# Minibinder interface review: a SIMPL domain-containing protein

The target was a SIMPL domain-containing protein from Rhodobacterales, possibly a single domain of it, and the binder was a 63-residue helical miniprotein.

Target sequence: MRPAWTGAAMAQGAGLAEASRTLSVGGTGRVDLAPDMAMVRIGVTHQDRVAATALRMTSDAVAAMLARLEALGVAARDMQTAGLSLTPVWRDRSGPQGQPAPWGFEASNIVNLRLRDLDALGPVLDALVTDGANRLDGVSFGLQDPDSAMDEARRLAVADARRKAALFAEAAGVRLGPVISLSETGGGMPRPQMMEMAAMRSDAVPIAAGEVGVSASVQMVFALE

Starting design: SNMTEKEKLLEEYLKVEKLANKYGVSPNTGSGMELAFRYMSIKLIKHIIATLKEEIEEAKKKQ

Modelled complex:
């Protein structure tokens, strides 16, 4: 038994029984930006036969490092210590028969540093190393305002979906109606560093391009008229 | 070849980094070291490589 088609109740756009007059498209947007911030993990290690001495030397060096960073203009919010660590040190030929045996301790501490001026990266690192920093655990690059880049990617994703919808409607000989639904797909979180890491890990050895890619995806449903 | 000194050092760093990962020495040096070399002095880059090699040798002694 089929319901009668009475021209259905509603004026335009309300096709309650005939929601099948729709067009569903995906849209993607991508913004590639030069990074404007670096995240640095840099610190000190010291070894000593006495654990307390190693810890004190490391603590004093980190305090001096933080003072130097402040003098170089790095804001307190942009530096964090990861905390002291202490591990035993074993050395070959330290035992009675020349086998490895406990020798002492190694203390270390790492500062997590955000540099909002990339031109300062080299000079800051040089200064810290000159002053006694002896561990560099890593450097990564990013954006100071990732939300702004993400908002732009989202605008581009919607524009892409609208452009595709208009193209499909024209090709099919129908008119594109209003947006029925819009949803963001793919989580909406930036993943710039992962994409760059994959590209930079190829077998090529040149200095890699330093762009951060931010992308968004949407799914949109349009009425067809 | 006419590779710059930084390009030669980057080649060496990547080789040493791969070896370090094998020994668990450098579990996460960050994806940006290749880009960071643009901002660093040659002296600093050489220091970083030498330090990583020393850490690998230390790790080998524990195994």
């Amino acid at each position: 038994m089929r319901p009668a088609w009475t021209g259905a109740a509603m004026a335009q756009g309300a096709g309650l029984a005939e929601a099948s007059r729709t067009l569903s498209v995906g849209g993607t947007g991508r913004v590639d930006l030069a990074p404007d911030m670096a995240m640095v993990r840099i610190g000190v290690t010291h070894q000593d036969r006495v654990a307390a001495t190693a810890l004190r030397m490391t603590s004093d060096a980190v305090a001096a490092m933080l003072a130097r960073l402040e003098a170089l203009g790095v804001a307190a919010r942009d530096m964090q210590t990861a905390g002291l660590s202490l591990t035993p040190v074993w050395r070959d030929r330290s035992g009675p028969q020349g086998q490895p045996a406990p020798w002492g301790f190694e203390a270390s501490n790492i500062v997590n540093l955000r540099l909002r001026d990339l031109d300062a990266l080299g000079p800051v690192l040089d200064a810290l190393v000159t002053d006694g920093a002896n561990r560099l655990d890593g450097v990564s690059f990013g954006l100071q305002d990732p939300d702004s880049a993400m908002d732009e990617a989202r605008r581009l994703a919607v524009a892409d979906a609208r452009r595709k919808a208009a193209l499909f409607a024209e090709a099919a000989g129908v008119r594109l109606g209003p947006v029925i639904s819009l949803s963001e797909t793919g989580g909406g979180m930036p993943r710039p560093q992962m994409m760059e890491m994959a590209a930079m890990r190829s077998d090529a050895v040149p200095i890699a391009a330093g762009e951060v890619g931010v992308s968004a995806s949407v799914q949109m449903v349009f009425a067809l008229e | 070849s006419n590779m710059t000194e930084k390009e030669k050092l980057l080649e060496e760093y990547l080789k040493v980094e791969k070896l370090a990962n094998k020994y668990g020495v450098s579990p996460n040096t960050g994806s940006g070291m290749e880009l960071a070399f643009r901002y660093m002095s040659i002296k600093l880059i050489k220091h970083i490589i030498a330090t990583l090699k020393e850490e690998i040798e230390e790790a080998k002694k524990k195994q």

The starting design met the target through its second and third helices and the loop between them. On helix 2, L35 lay against the target's F141 and G210, A36 against its V139 and F141, and Y39 against its L118, L121 and F141. In the loop, M40 touched the target's L125 and S41 formed a hydrogen bond with its D126. Helix 3 placed L44 on the target's L125 and V129, and I48 on its L136.

All structures and effects were computed by comparing modelled interfaces, and none was measured. Edits always refer to the binder, and each design was made from and compared with the best one so far, called the baseline.

## Across helices 2 and 3

The first design, T29S/G32V/L35F/T51R, gave a predicted gain. On helix 2, G32 had only grazed the target's V139 and F141, whereas valine packed against both. F35 kept the leucine's contacts and also reached the target's P35, L118 and A209. On helix 3, R51 donated a hydrogen bond to the backbone of the target's N134, where threonine had made no steady contact. S29, in the loop before helix 2, lost the threonine's faint touch on the target's D137.

The pose shifted, giving the binder's N28 a hydrogen bond to the backbone of the target's V139 and costing A36, Y39 and M40 some packing. Fuller coverage of the nonpolar surface around the target's F141 may have helped, but no edit could be credited alone. This design became the baseline.

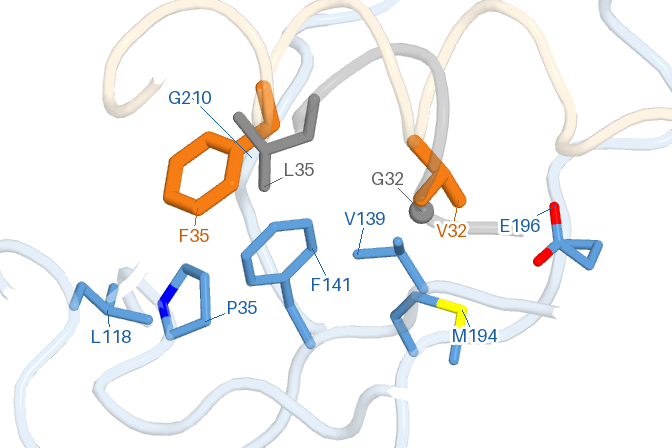
L35F and G32V near the target's P35, V139, F141 and G210, with old side chains in gray, new ones in orange and target residues in blue. Each close-up shows one of several predicted models, with close polar atoms joined by dashes; the text goes by what most predictions agree on, which may be fewer bonds.

For E17L/N21Q/Y39R/L44Y, the predicted effect was negative. Positions 17 and 21, on helix 1, made no steady target contact before or after. Y39 had rested on the target's L118 and L121, with a backbone-to-backbone hydrogen bond to its G122, and R39 kept none of this. Position 44 left the target's L125 and D126, and its new tyrosine lay against the target's P88 and W90, hydrogen bonding to the latter. The binder had adopted a different pose, and the new contacts apparently did not make up for those given up.

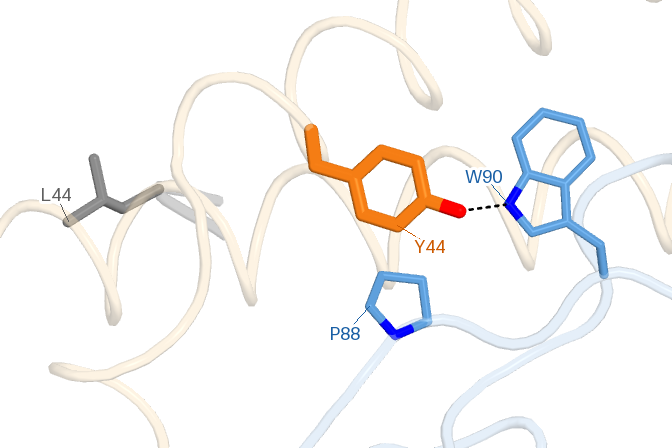
L44Y with the target's P88 and W90, the old binder laid onto the new pose.

S31A/V32E/Y39R/I48V produced a predicted loss. On helix 2, A31 lost the serine's marginal contact with the target's A209, and E32 lay against the target's S140 instead of its V139 and F141. R39 retained the tyrosine's packing partners and backbone hydrogen bond, and on helix 3, V48 still met the target's L136. Trading valine's nonpolar contact for a carboxylate was a plausible cause, although a charge at 39 or a smaller side chain at 48 could also have contributed.

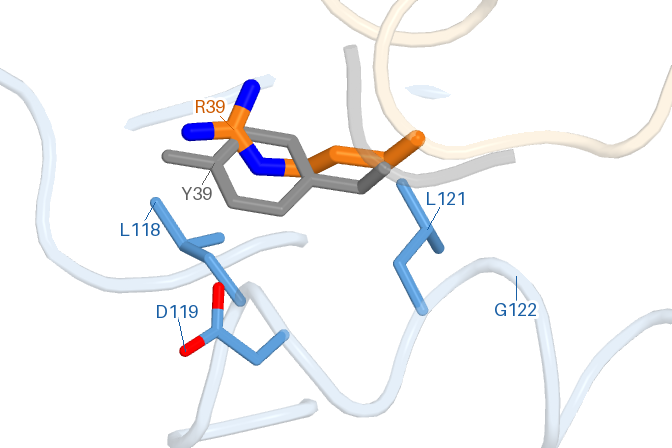
Y39R beside the target's L118, D119, L121 and G122.

## Helix 2 and the loop before it

The single edit S29V brought a large predicted loss. S29 had made no steady target contact, yet with valine the binder could no longer be placed confidently, so the contacts did not explain the result. Serine and the original threonine both carry a hydroxyl that valine lacks, and it may have helped shape the loop leading into helix 2.

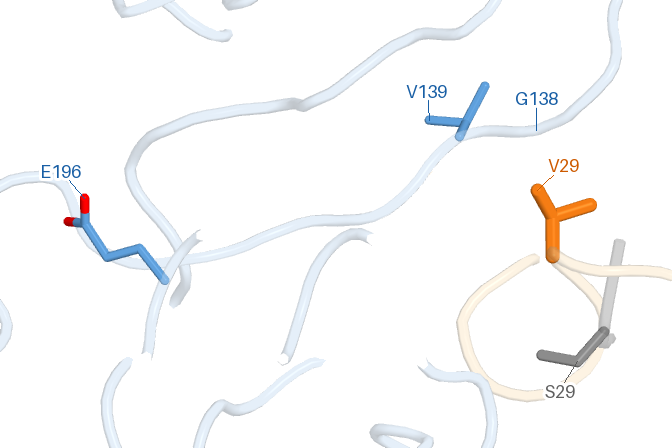
S29V near the target's G138, V139 and E196.

With Y39D, the predicted effect was strongly negative. No reliable pose remained, where tyrosine had covered the target's L118 and L121. Aspartate is short, charged and costly to bury against leucines. Arginine had been able to keep those contacts in one design, perhaps because its long stem offered nonpolar surface that aspartate could not.

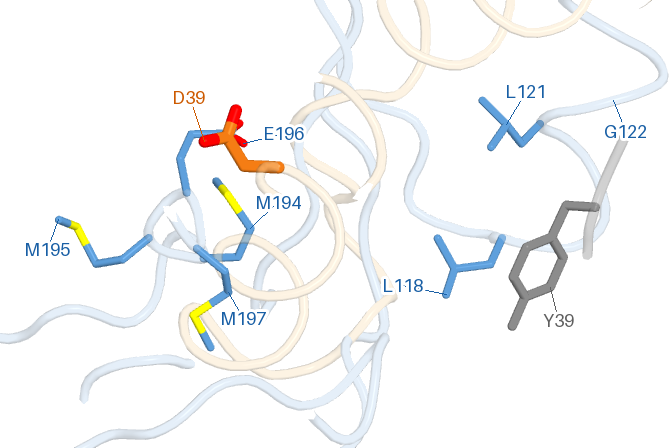
Y39D near the target's L118, L121 and G122, the variant laid onto the earlier design's pose.

S31P/V32E/R38K/Y39R, all on helix 2, came out as a predicted loss. P31 and K38 each lost a glancing contact with the target's A209. E32 again exchanged the target's V139 and F141 for S140, while R39 held the tyrosine's contacts. Like charges also came close, with the binder's R51 near the target's R135 and the binder's E55 near the target's D137. Both designs pairing V32E with Y39R had now fallen below the baseline, which cast suspicion on the pair without separating their effects.

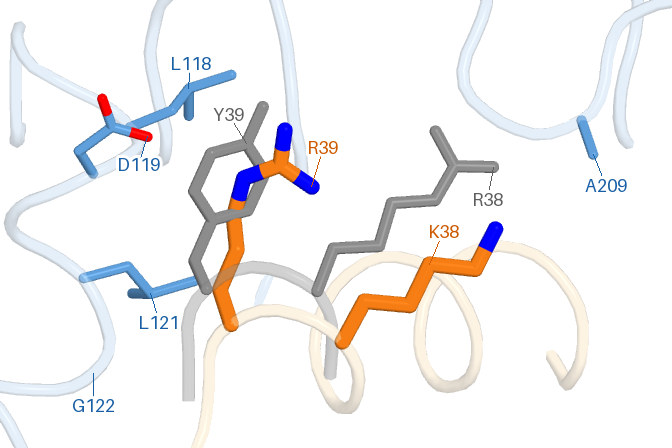
Y39R and R38K with the target's L118, L121, G122 and A209.

E34I had a negative predicted effect. Glutamate had lain against the target's A209, and isoleucine met its I207 and A208 instead. The pose shifted, bringing the binder's F35 onto the target's M194 and the binder's R38 onto its I207. The added packing did not explain the loss, and it showed that new nonpolar contacts along this target loop were no guarantee of improvement.

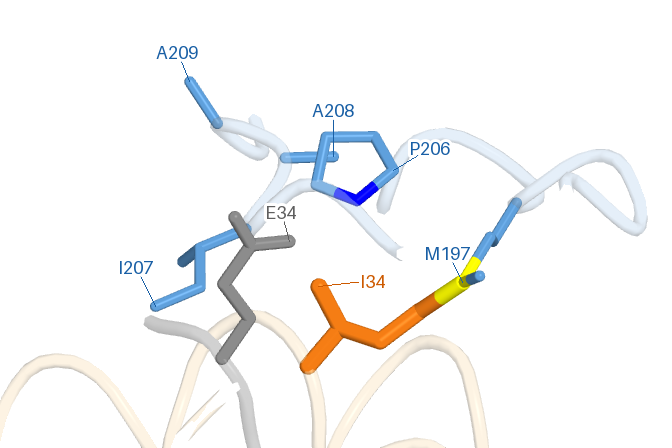
E34I beside the target's M197 and its P206 to A209 stretch.

## Helix 3 and the middle of helix 2

R51I yielded a predicted gain. Arginine's hydrogen bond to the backbone of the target's N134 gave way to isoleucine packing against the same residue. As the pose shifted, the binder's M33 reached the target's V139 and L44 reached its G122, although F35 left the target's L118 and E55 approached the like-charged D137 of the target. A compact nonpolar side chain may have suited this strand better than a flexible cation next to the target's R135. The edit was carried into the baseline.

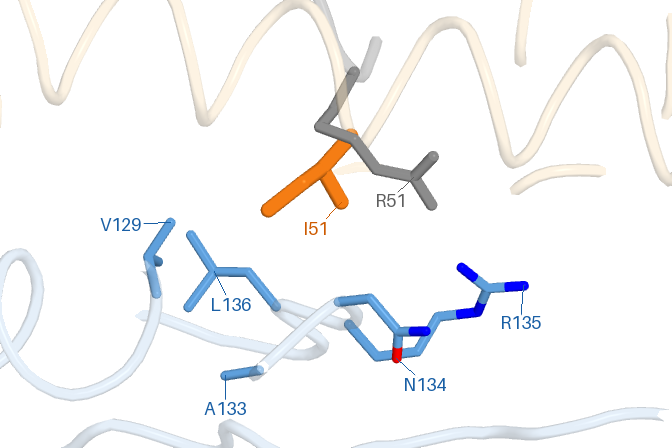
R51I with the target's A133, N134, R135 and L136.

A36M led to a large predicted loss. Alanine had sat directly against the target's F141, and with methionine the model found no dependable placement for the binder. Since both residues are nonpolar and favor helices, size was the likely problem: there was probably no room for a long side chain where helix 2 lay so close to the target.

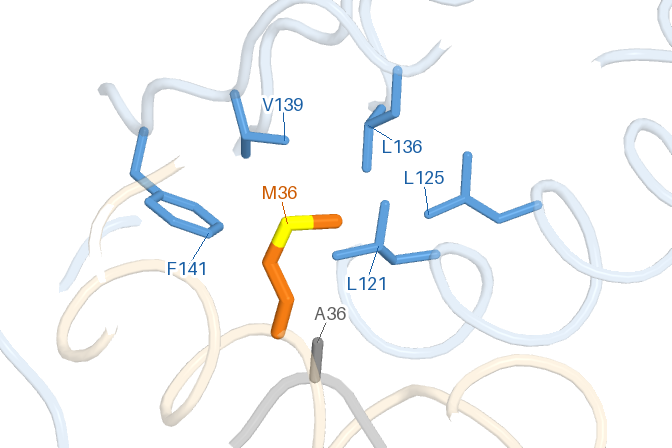
A36M among the target's L121, L125, L136, V139 and F141.

R38K, this time alone, was predicted to be neutral. Arginine's light touch on the target's A209 disappeared, as did a distant backbone hydrogen bond between the binder's K61 and the target's D92. Neither seemed to matter much, and either basic residue served at this edge of helix 2. The baseline kept R38.

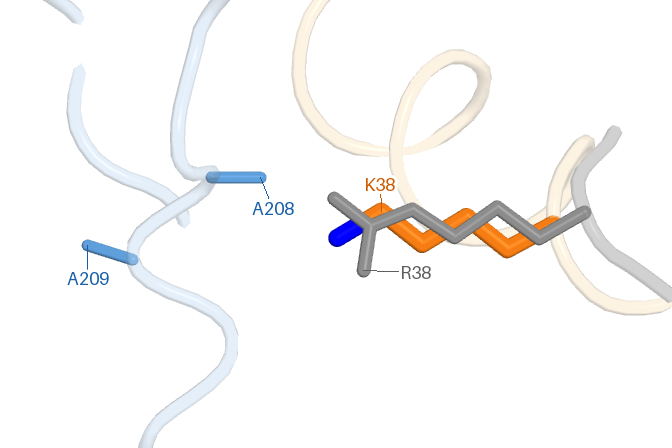
R38K beside the target's A208 and A209.

The predicted effect of H47W, on helix 3, was positive. Histidine had touched only the target's V129, while tryptophan spread across its V129, A133, N134 and L136. The binder's I51 also gained packing on the target's R135 and L136. Near the binder's C-terminus, E58 lost a hydrogen bond to the target's Q47, and K61 moved away from its D92 and like-charged R91. The broad indole ring probably filled the largely nonpolar junction of target helix and strand better than the smaller, more polar histidine. W47 joined the baseline.

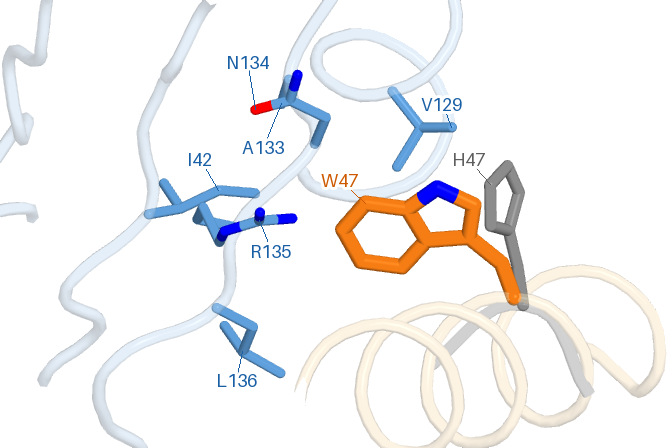
H47W with the target's V129, A133, N134 and L136.

## The start of helix 2 and the face of helix 3

F35M left the prediction essentially unchanged. Phenylalanine had contacted the target's P35, F141, M194 and G210, and methionine kept all but M194. The binder's M40 also came off the target's L121. A flexible nonpolar side chain appeared able to stand in for the ring, and the baseline kept F35.

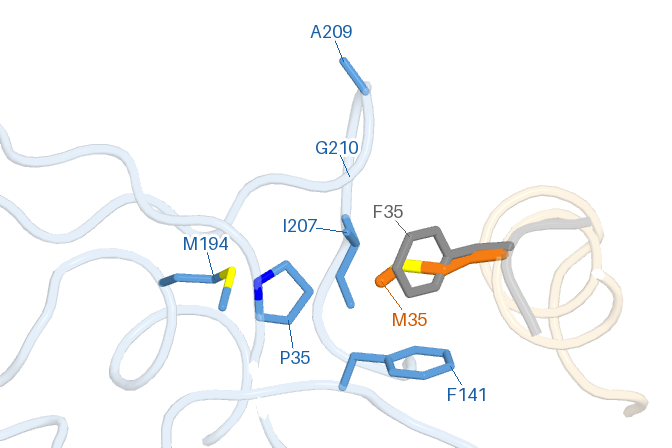
F35M with the target's P35, F141, M194 and G210.

E34N/L44V/I51V/E55Y showed neither a predicted gain nor a loss. Position 34 left the target's M197, with asparagine packing on its I207 and hydrogen bonding to the backbone of its P206. V44 stayed on the target's L125 and added D126, whereas V51 only brushed the N134 to L136 stretch that isoleucine had covered. Y55 still lay against the target's R135, but exchanged glutamate's salt bridge for a hydrogen bond to the backbone of the target's L136.

Elsewhere, the binder's P27 met the target's D137, K43 hydrogen bonded to its T130, and M40 moved from its L121 to L125. Gains and losses may have cancelled, so no single edit was shown to be harmless. None was kept.

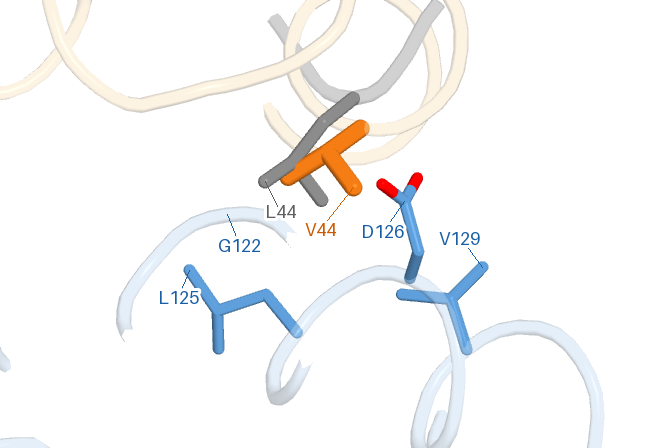
L44V beside the target's G122, L125, D126 and V129.

For S31K, the predicted effect was negligible. Serine, at the start of helix 2, had rested against the target's E196. Lysine formed no salt bridge with that glutamate and only skimmed the target's A208.

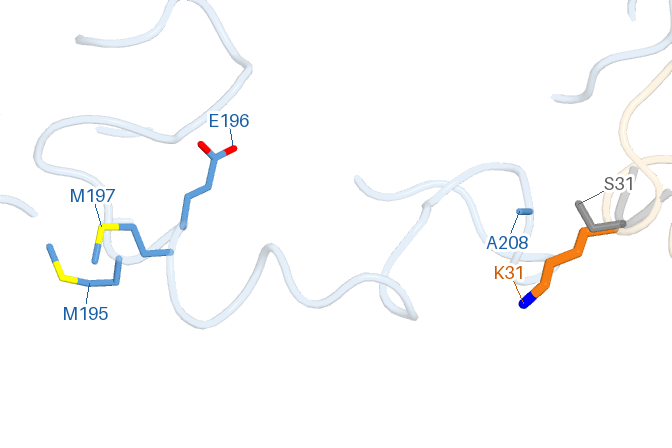
S31K near the target's E196, M197 and A208.

S31D made no appreciable predicted difference. Aspartate lost the contact with the target's E196 and found no steady replacement. With opposite charges both tolerated, position 31 seemed to be exposed and to contribute little, and the baseline kept serine.

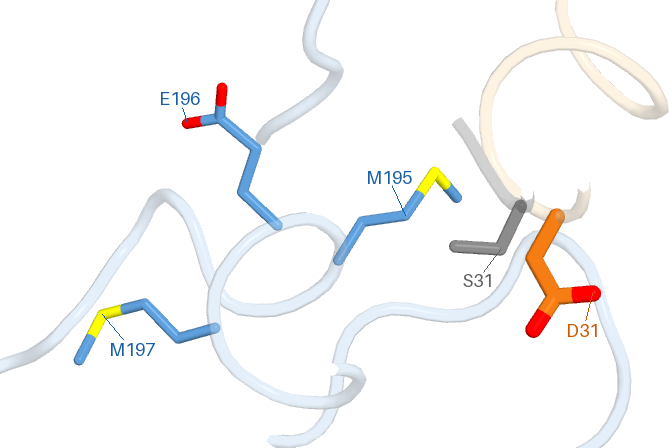
S31D near the target's M195, E196 and M197.

The reversion F35L was neutral in the prediction. The pose shifted, and leucine held the target's F141 and G210 while releasing its P35 and M194. Phenylalanine, methionine and leucine all shared the F141 and G210 contacts, suggesting that these were the ones that counted. The result also hinted that the first design's gain owed more to its other edits, although the baseline had changed since then. F35 stayed.

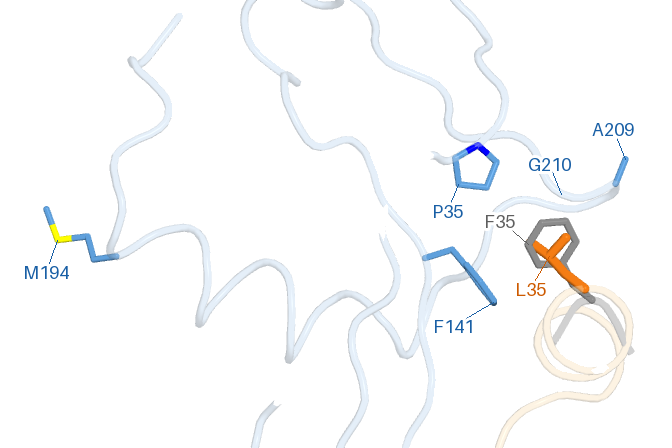
F35L with the target's P35, F141, M194 and G210.

S31N/F35I/Y39I/E58G resulted in a large predicted loss. The model could not settle on a pose. In the baseline, S31 had touched the target's E196, F35 had covered the patch around its F141, Y39 had lain on its L118 and L121, and E58 on helix 3 had made no steady contact. Isoleucines at 35 and 39, branched close to the backbone, may have fitted poorly, and glycine may have weakened helix 3. The causes could not be separated.

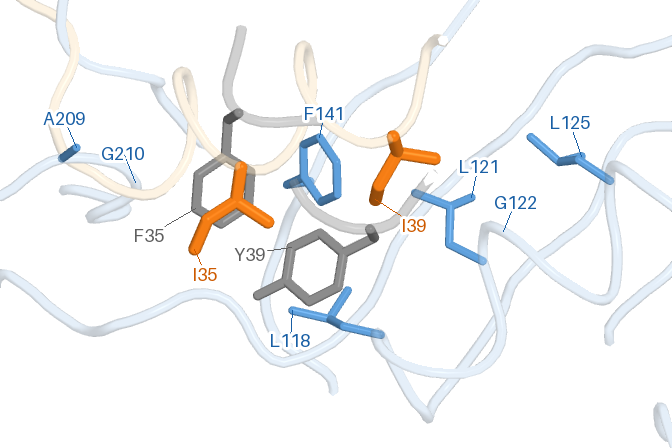
Y39I and F35I near the target's L118, L121, F141 and G210, the variant laid onto the earlier design's pose.

## The whole complex

The best design overall was the baseline established by H47W, which differed from the start by T29S/G32V/L35F/H47W/T51I. It showed a large predicted gain over the starting design, and its interface was modelled with confidence.

Final design: SNMTEKEKLLEEYLKVEKLANKYGVSPNSGSVMEFAFRYMSIKLIKWIIAILKEEIEEAKKKQ

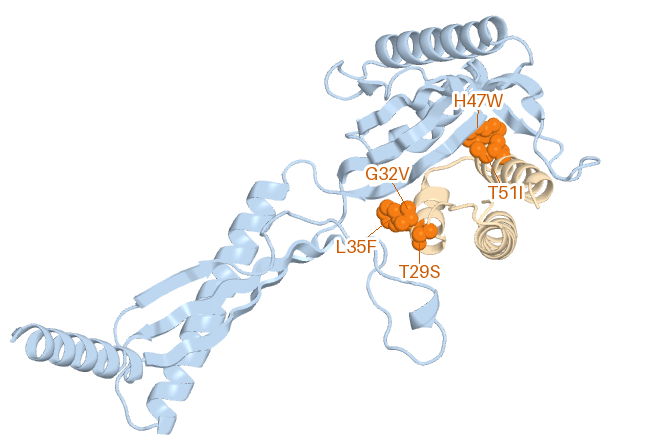
The whole final complex, with the target in pale blue, the binder in pale orange and side chains that differ from the start as orange spheres.

## What this target wants from a binder

The predictions favored nonpolar coverage of the target's L118 to V129 helix and its N134 to F141 strand region. On binder helix 2, that meant valine at 32 against the target's V139 and F141, a small residue at 36, and tyrosine at 39 on the target's L118 and L121. Position 35 accepted phenylalanine, methionine or leucine.

On helix 3, the gains traced to single edits came from tryptophan at 47 and isoleucine at 51, with L44 and I48 covering the target's L125 and L136. Polar contacts accompanied this packing: N28 to the backbone of the target's V139, S41 to its D126, and E55 to its R135. Their separate contributions were not tested.

The predictions most strongly disfavored methionine at 36, aspartate at 39 and valine at 29, and also went against isoleucine at 34. Every design that replaced V32 or Y39 fared worse, though mostly alongside other edits. Position 31, which took either charge, and position 38, which took either arginine or lysine, offered room for variation at little predicted cost.